Target, a CinA C-terminal domain-containing protein from Bacillota: METAEALLSCARDHHVTIAACESLTAGLFMATLAAVPGASDVLRGGFVTYTNKMKEWLAHVDPVILEQYGAVSERCARAMAENTRVLTGADYAVSFTGNAGPSGSEGKPAGLVYCAVASGTGCRIYRYDFDHASRNDIRTGVVRDMTERLLRVMKEELNGEKTGNCQER

Starting design, a 67-residue minibinder: GLSRRERLMEEIRRELEEKARKGPLTLEAAAKVAKRRFAEAGIEFDFKSAAEVIEIVLKAKYERARR

Computed backbone of the complex, before any changes:
Amino acid sequence: METAEALLSCARDHHVTIAACESLTAGLFMATLAAVPGASDVLRGGFVTYTNKMKEWLAHVDPVILEQYGAVSERCARAMAENTRVLTGADYAVSFTGNAGPSGSEGKPAGLVYCAVASGTGCRIYRYDFDHASRNDIRTGVVRDMTERLLRVMKEELNGEKTGNCQER
Amino acid sequence: GLSRRERLMEEIRRELEEKARKGPLTLEAAAKVAKRRFAEAGIEFDFKSAAEVIEIVLKAKYERARR
Repeated sequence: METAEALLSCARDHHVTIAACESLTAGLFMATLAAVPGASDVLRGGFVTYTNKMKEWLAHVDPVILEQYGAVSERCARAMAENTRVLTGADYAVSFTGNAGPSGSEGKPAGLVYCAVASGTGCRIYRYDFDHASRNDIRTGVVRDMTERLLRVMKEELNGEKTGNCQER
Repeated sequence: GLSRRERLMEEIRRELEEKARKGPLTLEAAAKVAKRRFAEAGIEFDFKSAAEVIEIVLKAKYERARR
């Protein structure tokens, strides 16, 4: 909650918007943001792409990525975020794809999660390897951490654009 | 005839296809072209147009990989 408030405040102050493409988190990231009053100024929406078909249909993820690398992959997380950013017109898009458990999938272990942040400067990929965490601990943990990461990316990109204040000297 | 949006998308498609013949076409590059052209024309870059851009990029990747 506190980090979500900071994220929305930062985005509002810079007049930027956020979208998301959520698989394992099934809307938890967007719901976390929506719990903050005034979220509609910043949160544009997004997709819940819980199945591979929904990744293809809603977020236009290339089916070759899903066939070759699987849904729990860097390439899928990138496509989800980049495509959602373009489809929604948001300035930032975040993606979440992974195995919440208790069993793994695609020959990959439970607790493996890939996330991405797409922006005008590029796409950043993040990998999580949760070990012996419950299904909901994995889902809430990745949402919490990615909210913090998105805030950090925004501060870096939006505040760092003004390098050195010439007037200080 | 074609609407203003449809004519613009056809021009964009041709421009993107030409870029794809010269080298790999990224979604970021394609989206920048489309957004600029739509802004210059005073036409909203809507969901359908965005989806068309994504599909153009996917087709270009497929064709390059198959050559």

The site centres on a target helix carrying Glu82, Asn83, Arg85, Val86 and Leu87, flanked by the target's strand residue Phe47 and loop residues His60 and Asp62. The binder meets it with helix 2 (Leu27, Glu28, Ala31) and helix 3 (Phe47, Ala50, Ala51, Ile54, Glu55, Leu58). All structures and binding effects here are computed, so experiments could show something different.

## Variant 1: positions 28 and 45

With Glu28Leu/Phe45Leu, binding is expected to fall far below that of the starting design. Binder Glu28 originally forms a salt bridge with target Arg85, while binder Phe45 only grazes target Val86. The variant cannot be placed reliably. Losing the charge pair may contribute, but neither mutation is tested alone.

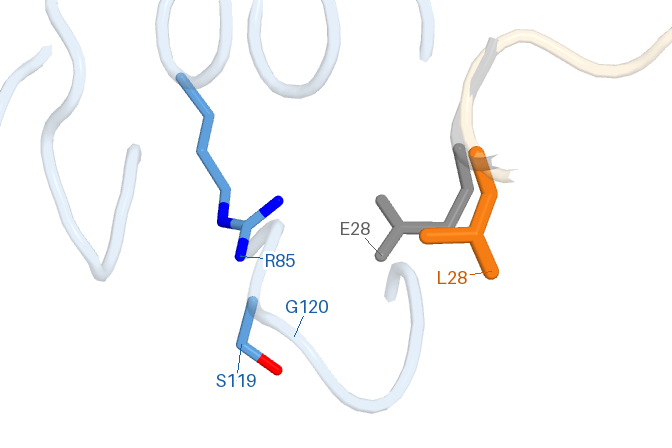
Glu28Leu overlaid on the earlier pose, with the old side chain gray, the new one orange, and target Arg85, Ser119 and Gly120 blue. Each close-up shows one of several predicted models, with close polar atoms joined by dashes; only those that persist from model to model count as bonds in the text.

## Variant 2: positions 12 and 31

For Ile12Val/Ala31Tyr, the prediction is much weaker binding than the start. Binder Ile12, in helix 1, makes no lasting target contact, whereas binder Ala31 rests against target Val86. No dependable complex emerges, perhaps because tyrosine needs far more room than alanine.

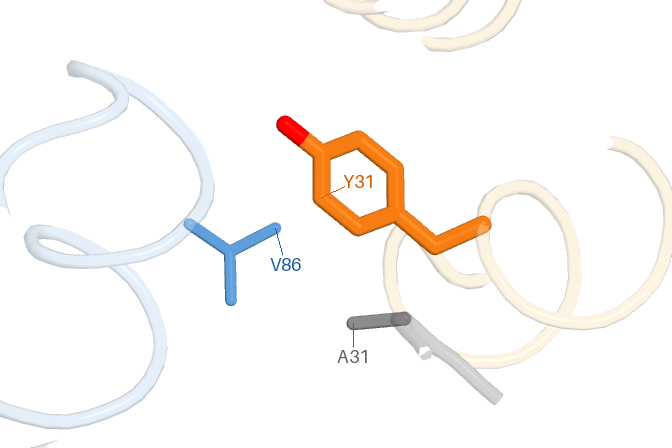
Ala31Tyr beside target Val86.

## Variant 3: position 31

The single Ala31Tyr mutant should, by prediction, bind far less tightly than the start. Its placement is again uncertain, so tyrosine alone is enough to cause the damage. The binder probably approaches target Val86 too closely here to admit a ring.

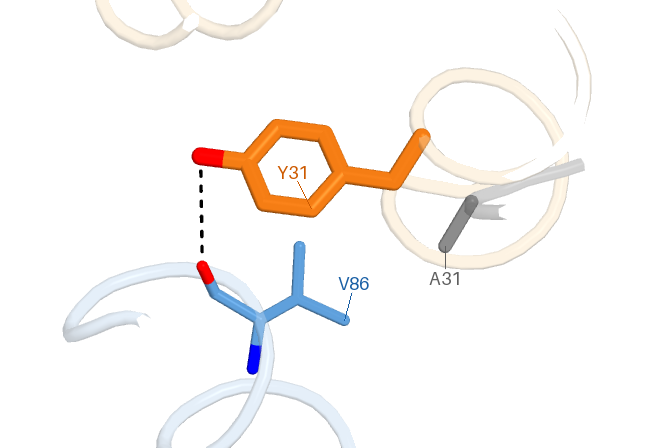
Ala31Tyr alone, with target Val86.

## Variant 4: positions 27 and 55

Leu27Val/Glu55Ile, set against the start, is modelled as a roughly equivalent binder and is not kept. Binder residue 27 retains target Val86 but loses Glu82 and Asn83. Binder residue 55 trades its hydrogen bond to target His60 for a glancing touch, and binder Ile54 loses that histidine too. These contacts appear dispensable.

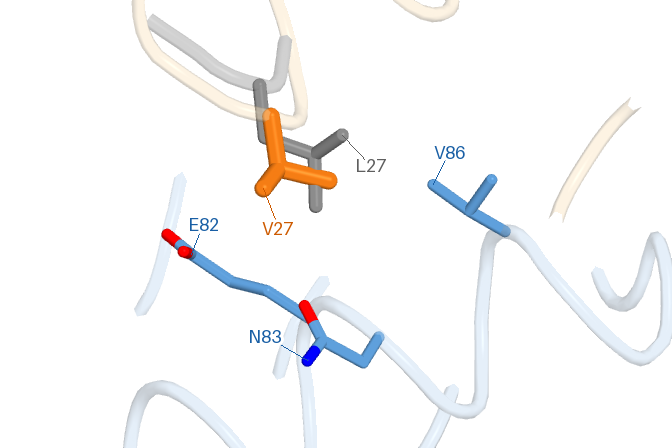
Leu27Val with target Glu82, Asn83 and Val86.

## Variant 5: positions 31 and 55

With Ala31Pro/Glu55Asp in place, the binder is predicted to bind worse than the start. Binder Pro31 still meets target Val86, but the shorter Asp55 loses the hydrogen bond to target His60, which binder Ile54 also leaves. Binder Glu28 gives up its salt bridge to target Arg85, touching target Gly122 and nearing the like-charged Glu82. Proline may distort helix 2, though its effect is not isolated.

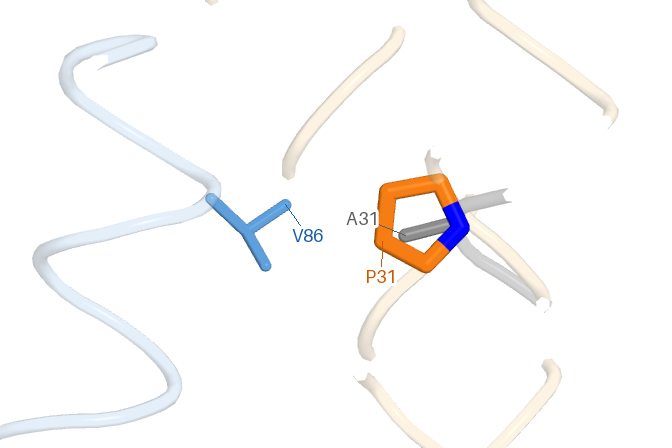
Ala31Pro beside target Val86.

## Variant 6: position 50

Ala50Glu greatly weakens predicted binding relative to the start. Binder Ala50 nestles against target Val86 and Leu87, and with glutamate no reliable arrangement is found. A larger, charged side chain probably suits this close hydrophobic contact poorly.

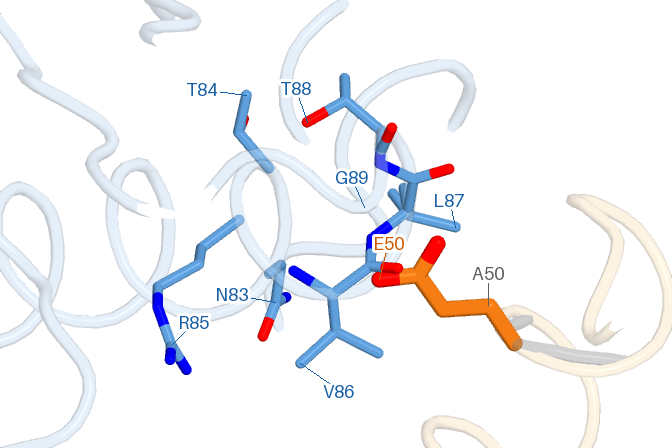
Ala50Glu overlaid on the earlier pose, with target residues Asn83 through Gly89.

## Variant 7: positions 31 and 55

Once Ala31Lys/Glu55Ser is introduced, binding is expected to drop sharply from the start. The original residues touch target Val86 and hydrogen-bond to target His60, respectively; their replacements cannot be located with confidence. Since variant 4 tolerates losing that bond, crowding by lysine is the likelier cause, though unproven.

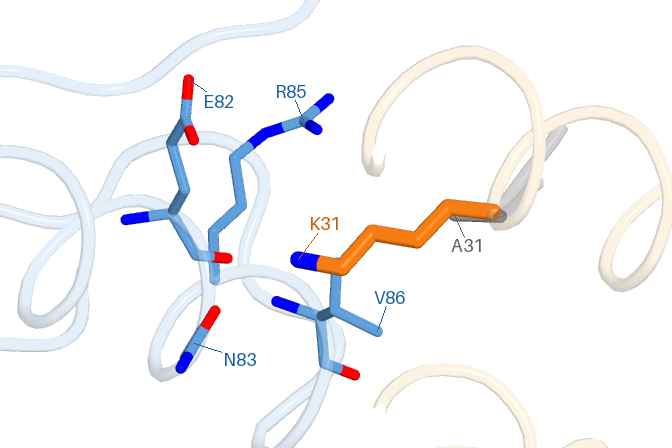
Ala31Lys overlaid on the earlier pose, with target Glu82, Asn83, Arg85 and Val86.

## Variant 8: position 54

For Ile54Gln, computed binding is far weaker than at the start. Binder Ile54 spans target His60, Asn83 and Leu87, linking loop and helix. Glutamine yields no trustworthy complex, suggesting that a polar amide cannot replace this branched hydrocarbon.

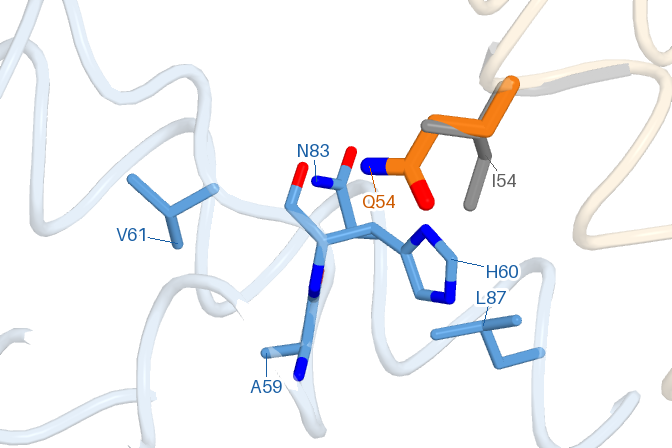
Ile54Gln overlaid on the earlier pose, near target His60, Asn83 and Leu87.

## Variant 9: positions 27 and 47

The Leu27Ala/Phe47Leu mutant is predicted to bind less tightly than the start. Binder Ala27 loses target Glu82 and only brushes Asn83 and Val86. Binder Leu47 keeps target Leu87 but loses the aromatic contact with target Phe47. Thinner packing at either position could explain the decline.

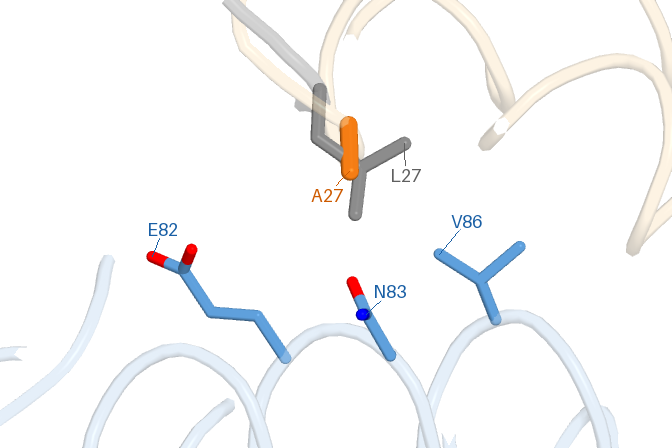
Leu27Ala with target Glu82, Asn83 and Val86.

## Variant 10: positions 27 and 28

Leu27Arg/Glu28Gln is modelled as a much weaker binder than the start, which remains the best design so far. Its bound position is unresolved. Arginine puts a charge where leucine covers target Val86, and neutral glutamine cannot keep the salt bridge to target Arg85; either may matter.

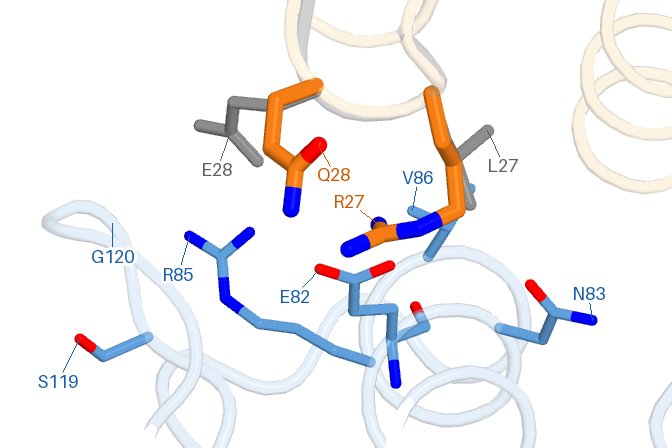
Leu27Arg/Glu28Gln overlaid on the earlier pose, near target Glu82, Asn83, Arg85 and Val86.

## Variant 11: positions 3 and 58

With Ser3Thr/Leu58Asn in place, the binder is predicted to bind better than the start, and both mutations are carried forward. Binder loop residue 3 has no stable target contact in either form, while residue 58 lies against target Asp62 before and after. A small polar amide may suit that acidic loop better than leucine, but the contacts alone do not explain the gain or assign it to one mutation.

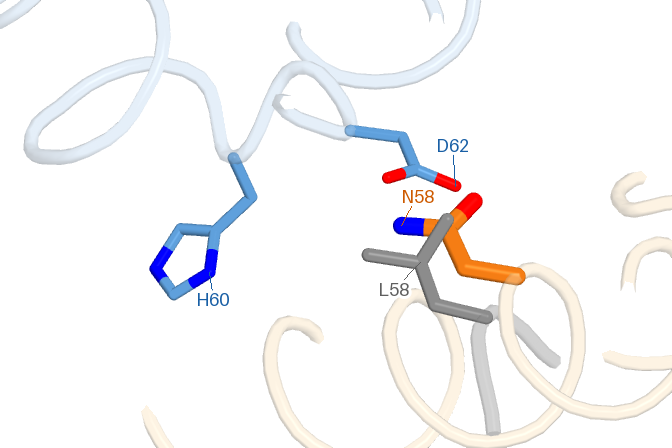
Leu58Asn with target His60 and Asp62.

## Variant 12: position 62

Tyr62Arg strengthens predicted binding over variant 11, giving the new best design so far. Binder Tyr62, in helix 3, makes no persistent target contact. Arginine lies against target Asp62 and Val64 and forms a salt bridge with that aspartate, so its reach and positive charge probably account for the gain.

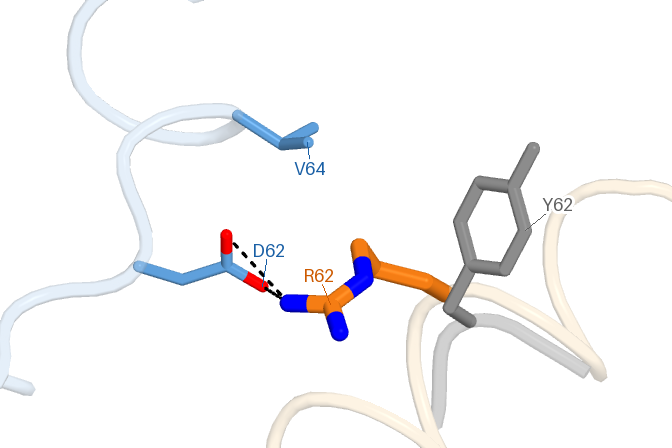
Tyr62Arg with target Asp62 and Val64.

## Variant 13: position 54

With Ile54Phe, binding is expected to fall far below that of variant 12. There, binder Ile54 sits against target Asn83 and Leu87; phenylalanine leaves the binding geometry uncertain. Taken with glutamine, this suggests that the position needs a particular shape as well as hydrophobicity.

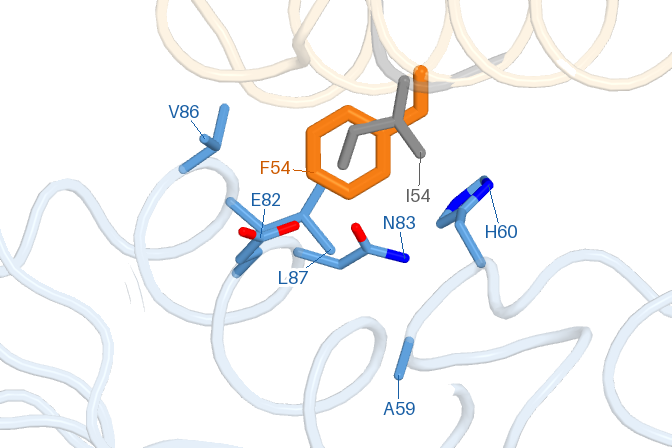
Ile54Phe near target His60, Asn83, Val86 and Leu87.

## Variant 14: position 51

For Ala51Tyr, computed binding is about unchanged from variant 12, and the mutation is not kept. Binder Tyr51 retains alanine's contact with target His60, adds target Leu87, and hydrogen-bonds to the backbone of target Glu56 and Trp57. Binder Glu55 also gains packing against target His60. There seems to be room here, but the extra contacts bring no clear benefit.

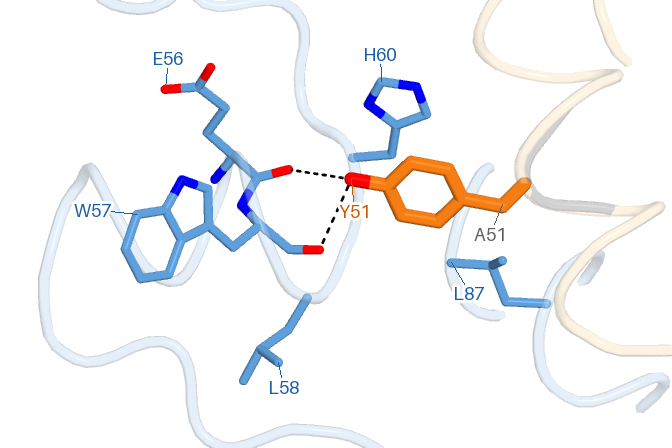
Ala51Tyr near target Glu56, Trp57, His60 and Leu87.

## Variant 15: position 58

The Asn58Tyr mutant is predicted to bind less tightly than variant 12. In that design, binder Asn58 touches target Asp62 and hydrogen-bonds to the backbone of target His60. Tyrosine keeps target Asp62 and adds Ile65 but loses the bond. Binder Glu55 also loses its bond to target His60, and binder Leu27 leaves target Asn83, suggesting that the ring shifts the wider fit.

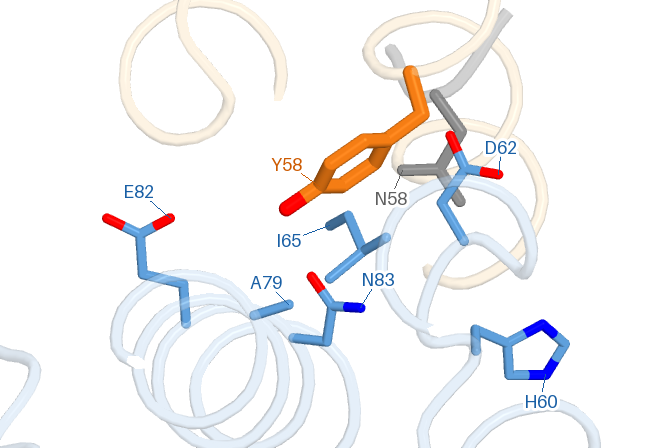
Asn58Tyr near target His60, Asp62 and Ile65.

## Variant 16: positions 47 and 54

Phe47Val/Ile54His, set against variant 12, is modelled as a far weaker binder, with no reliable placement. Valine removes the binder ring that meets target Phe47 and Leu87, while histidine puts a polar ring where isoleucine meets target Asn83 and Leu87. The result fits the sensitivity of binder position 54, though both mutations may contribute.

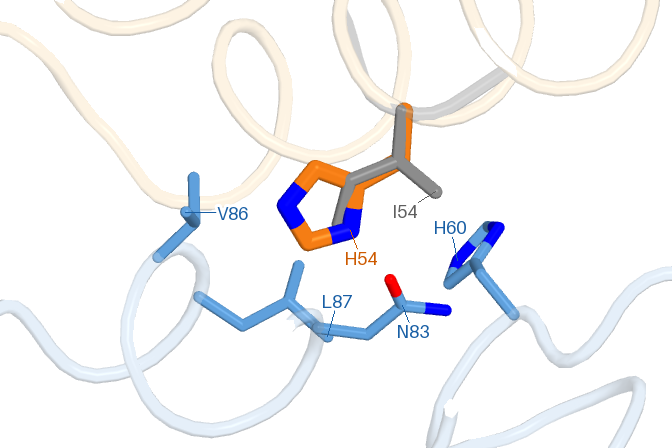
Ile54His overlaid on the earlier pose, with target His60, Asn83, Val86 and Leu87.

## Variant 17: position 29

With Ala29Glu in place, the binder is expected to bind about as well as variant 12, and alanine stays. Neither side chain engages the target steadily from this helix 2 position, which probably explains why the charge is tolerated.

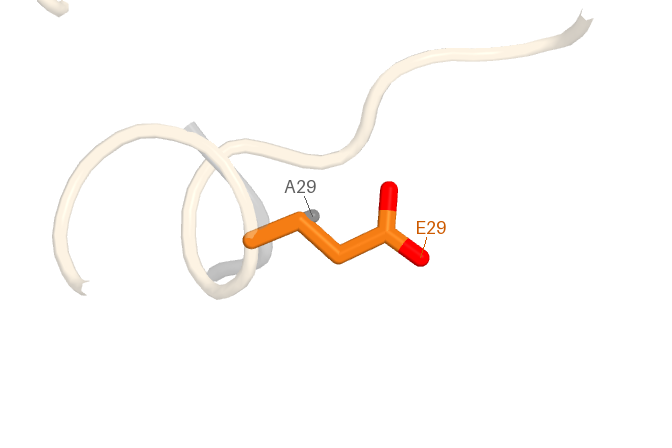
Ala29Glu, with no target residue close enough to draw.

## Variant 18: position 50

Ala50Met greatly weakens predicted binding relative to variant 12. Methionine touches target Val86 and Leu87 just as alanine does, so the contacts do not explain the loss. Since glutamate also fares badly, limited space is a plausible common cause.

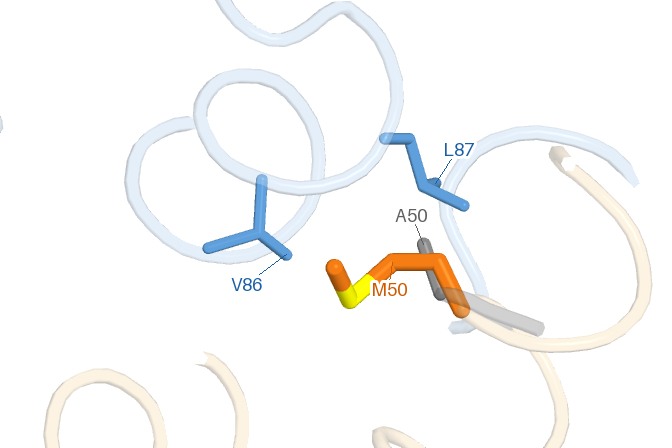
Ala50Met with target Val86 and Leu87.

## The best design and what the target wants

The best design overall is variant 12, carrying Ser3Thr/Leu58Asn/Tyr62Arg. It has a confidently modelled interface and is predicted to bind far better than the start.

Final sequence: GLTRRERLMEEIRRELEEKARKGPLTLEAAAKVAKRRFAEAGIEFDFKSAAEVIEIVNKAKRERARR

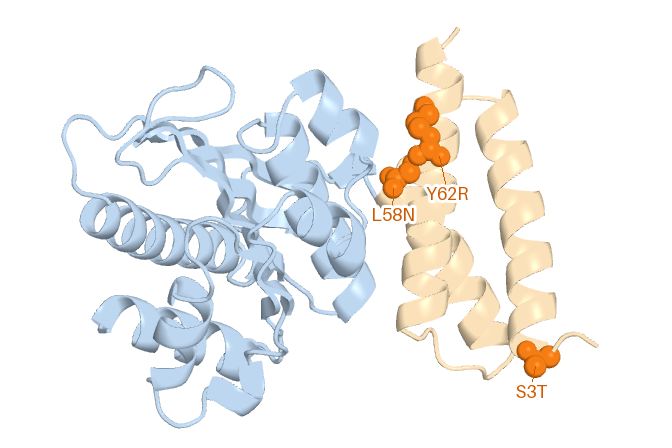
The final complex, with the target pale blue, the binder pale orange, and side chains that differ from the start as orange spheres.

The predictions favor a close hydrophobic fit around target Val86 and Leu87, with alanine at binder positions 31 and 50 and isoleucine at 54. They also support an aromatic residue at binder position 47, a medium aliphatic one at 27, and glutamate at 28 facing target Arg85, although that evidence comes only from paired mutations.

Along the target loop, they favor polar partners: binder Arg62 pairing with target Asp62, and binder Asn58 bonding to the backbone of target His60. Binder positions 29, 51 and 55 appear more forgiving. The changes to avoid are larger side chains at binder positions 31 and 50, polar or aromatic ones at 54, tyrosine at 58, and probably proline within helix 2.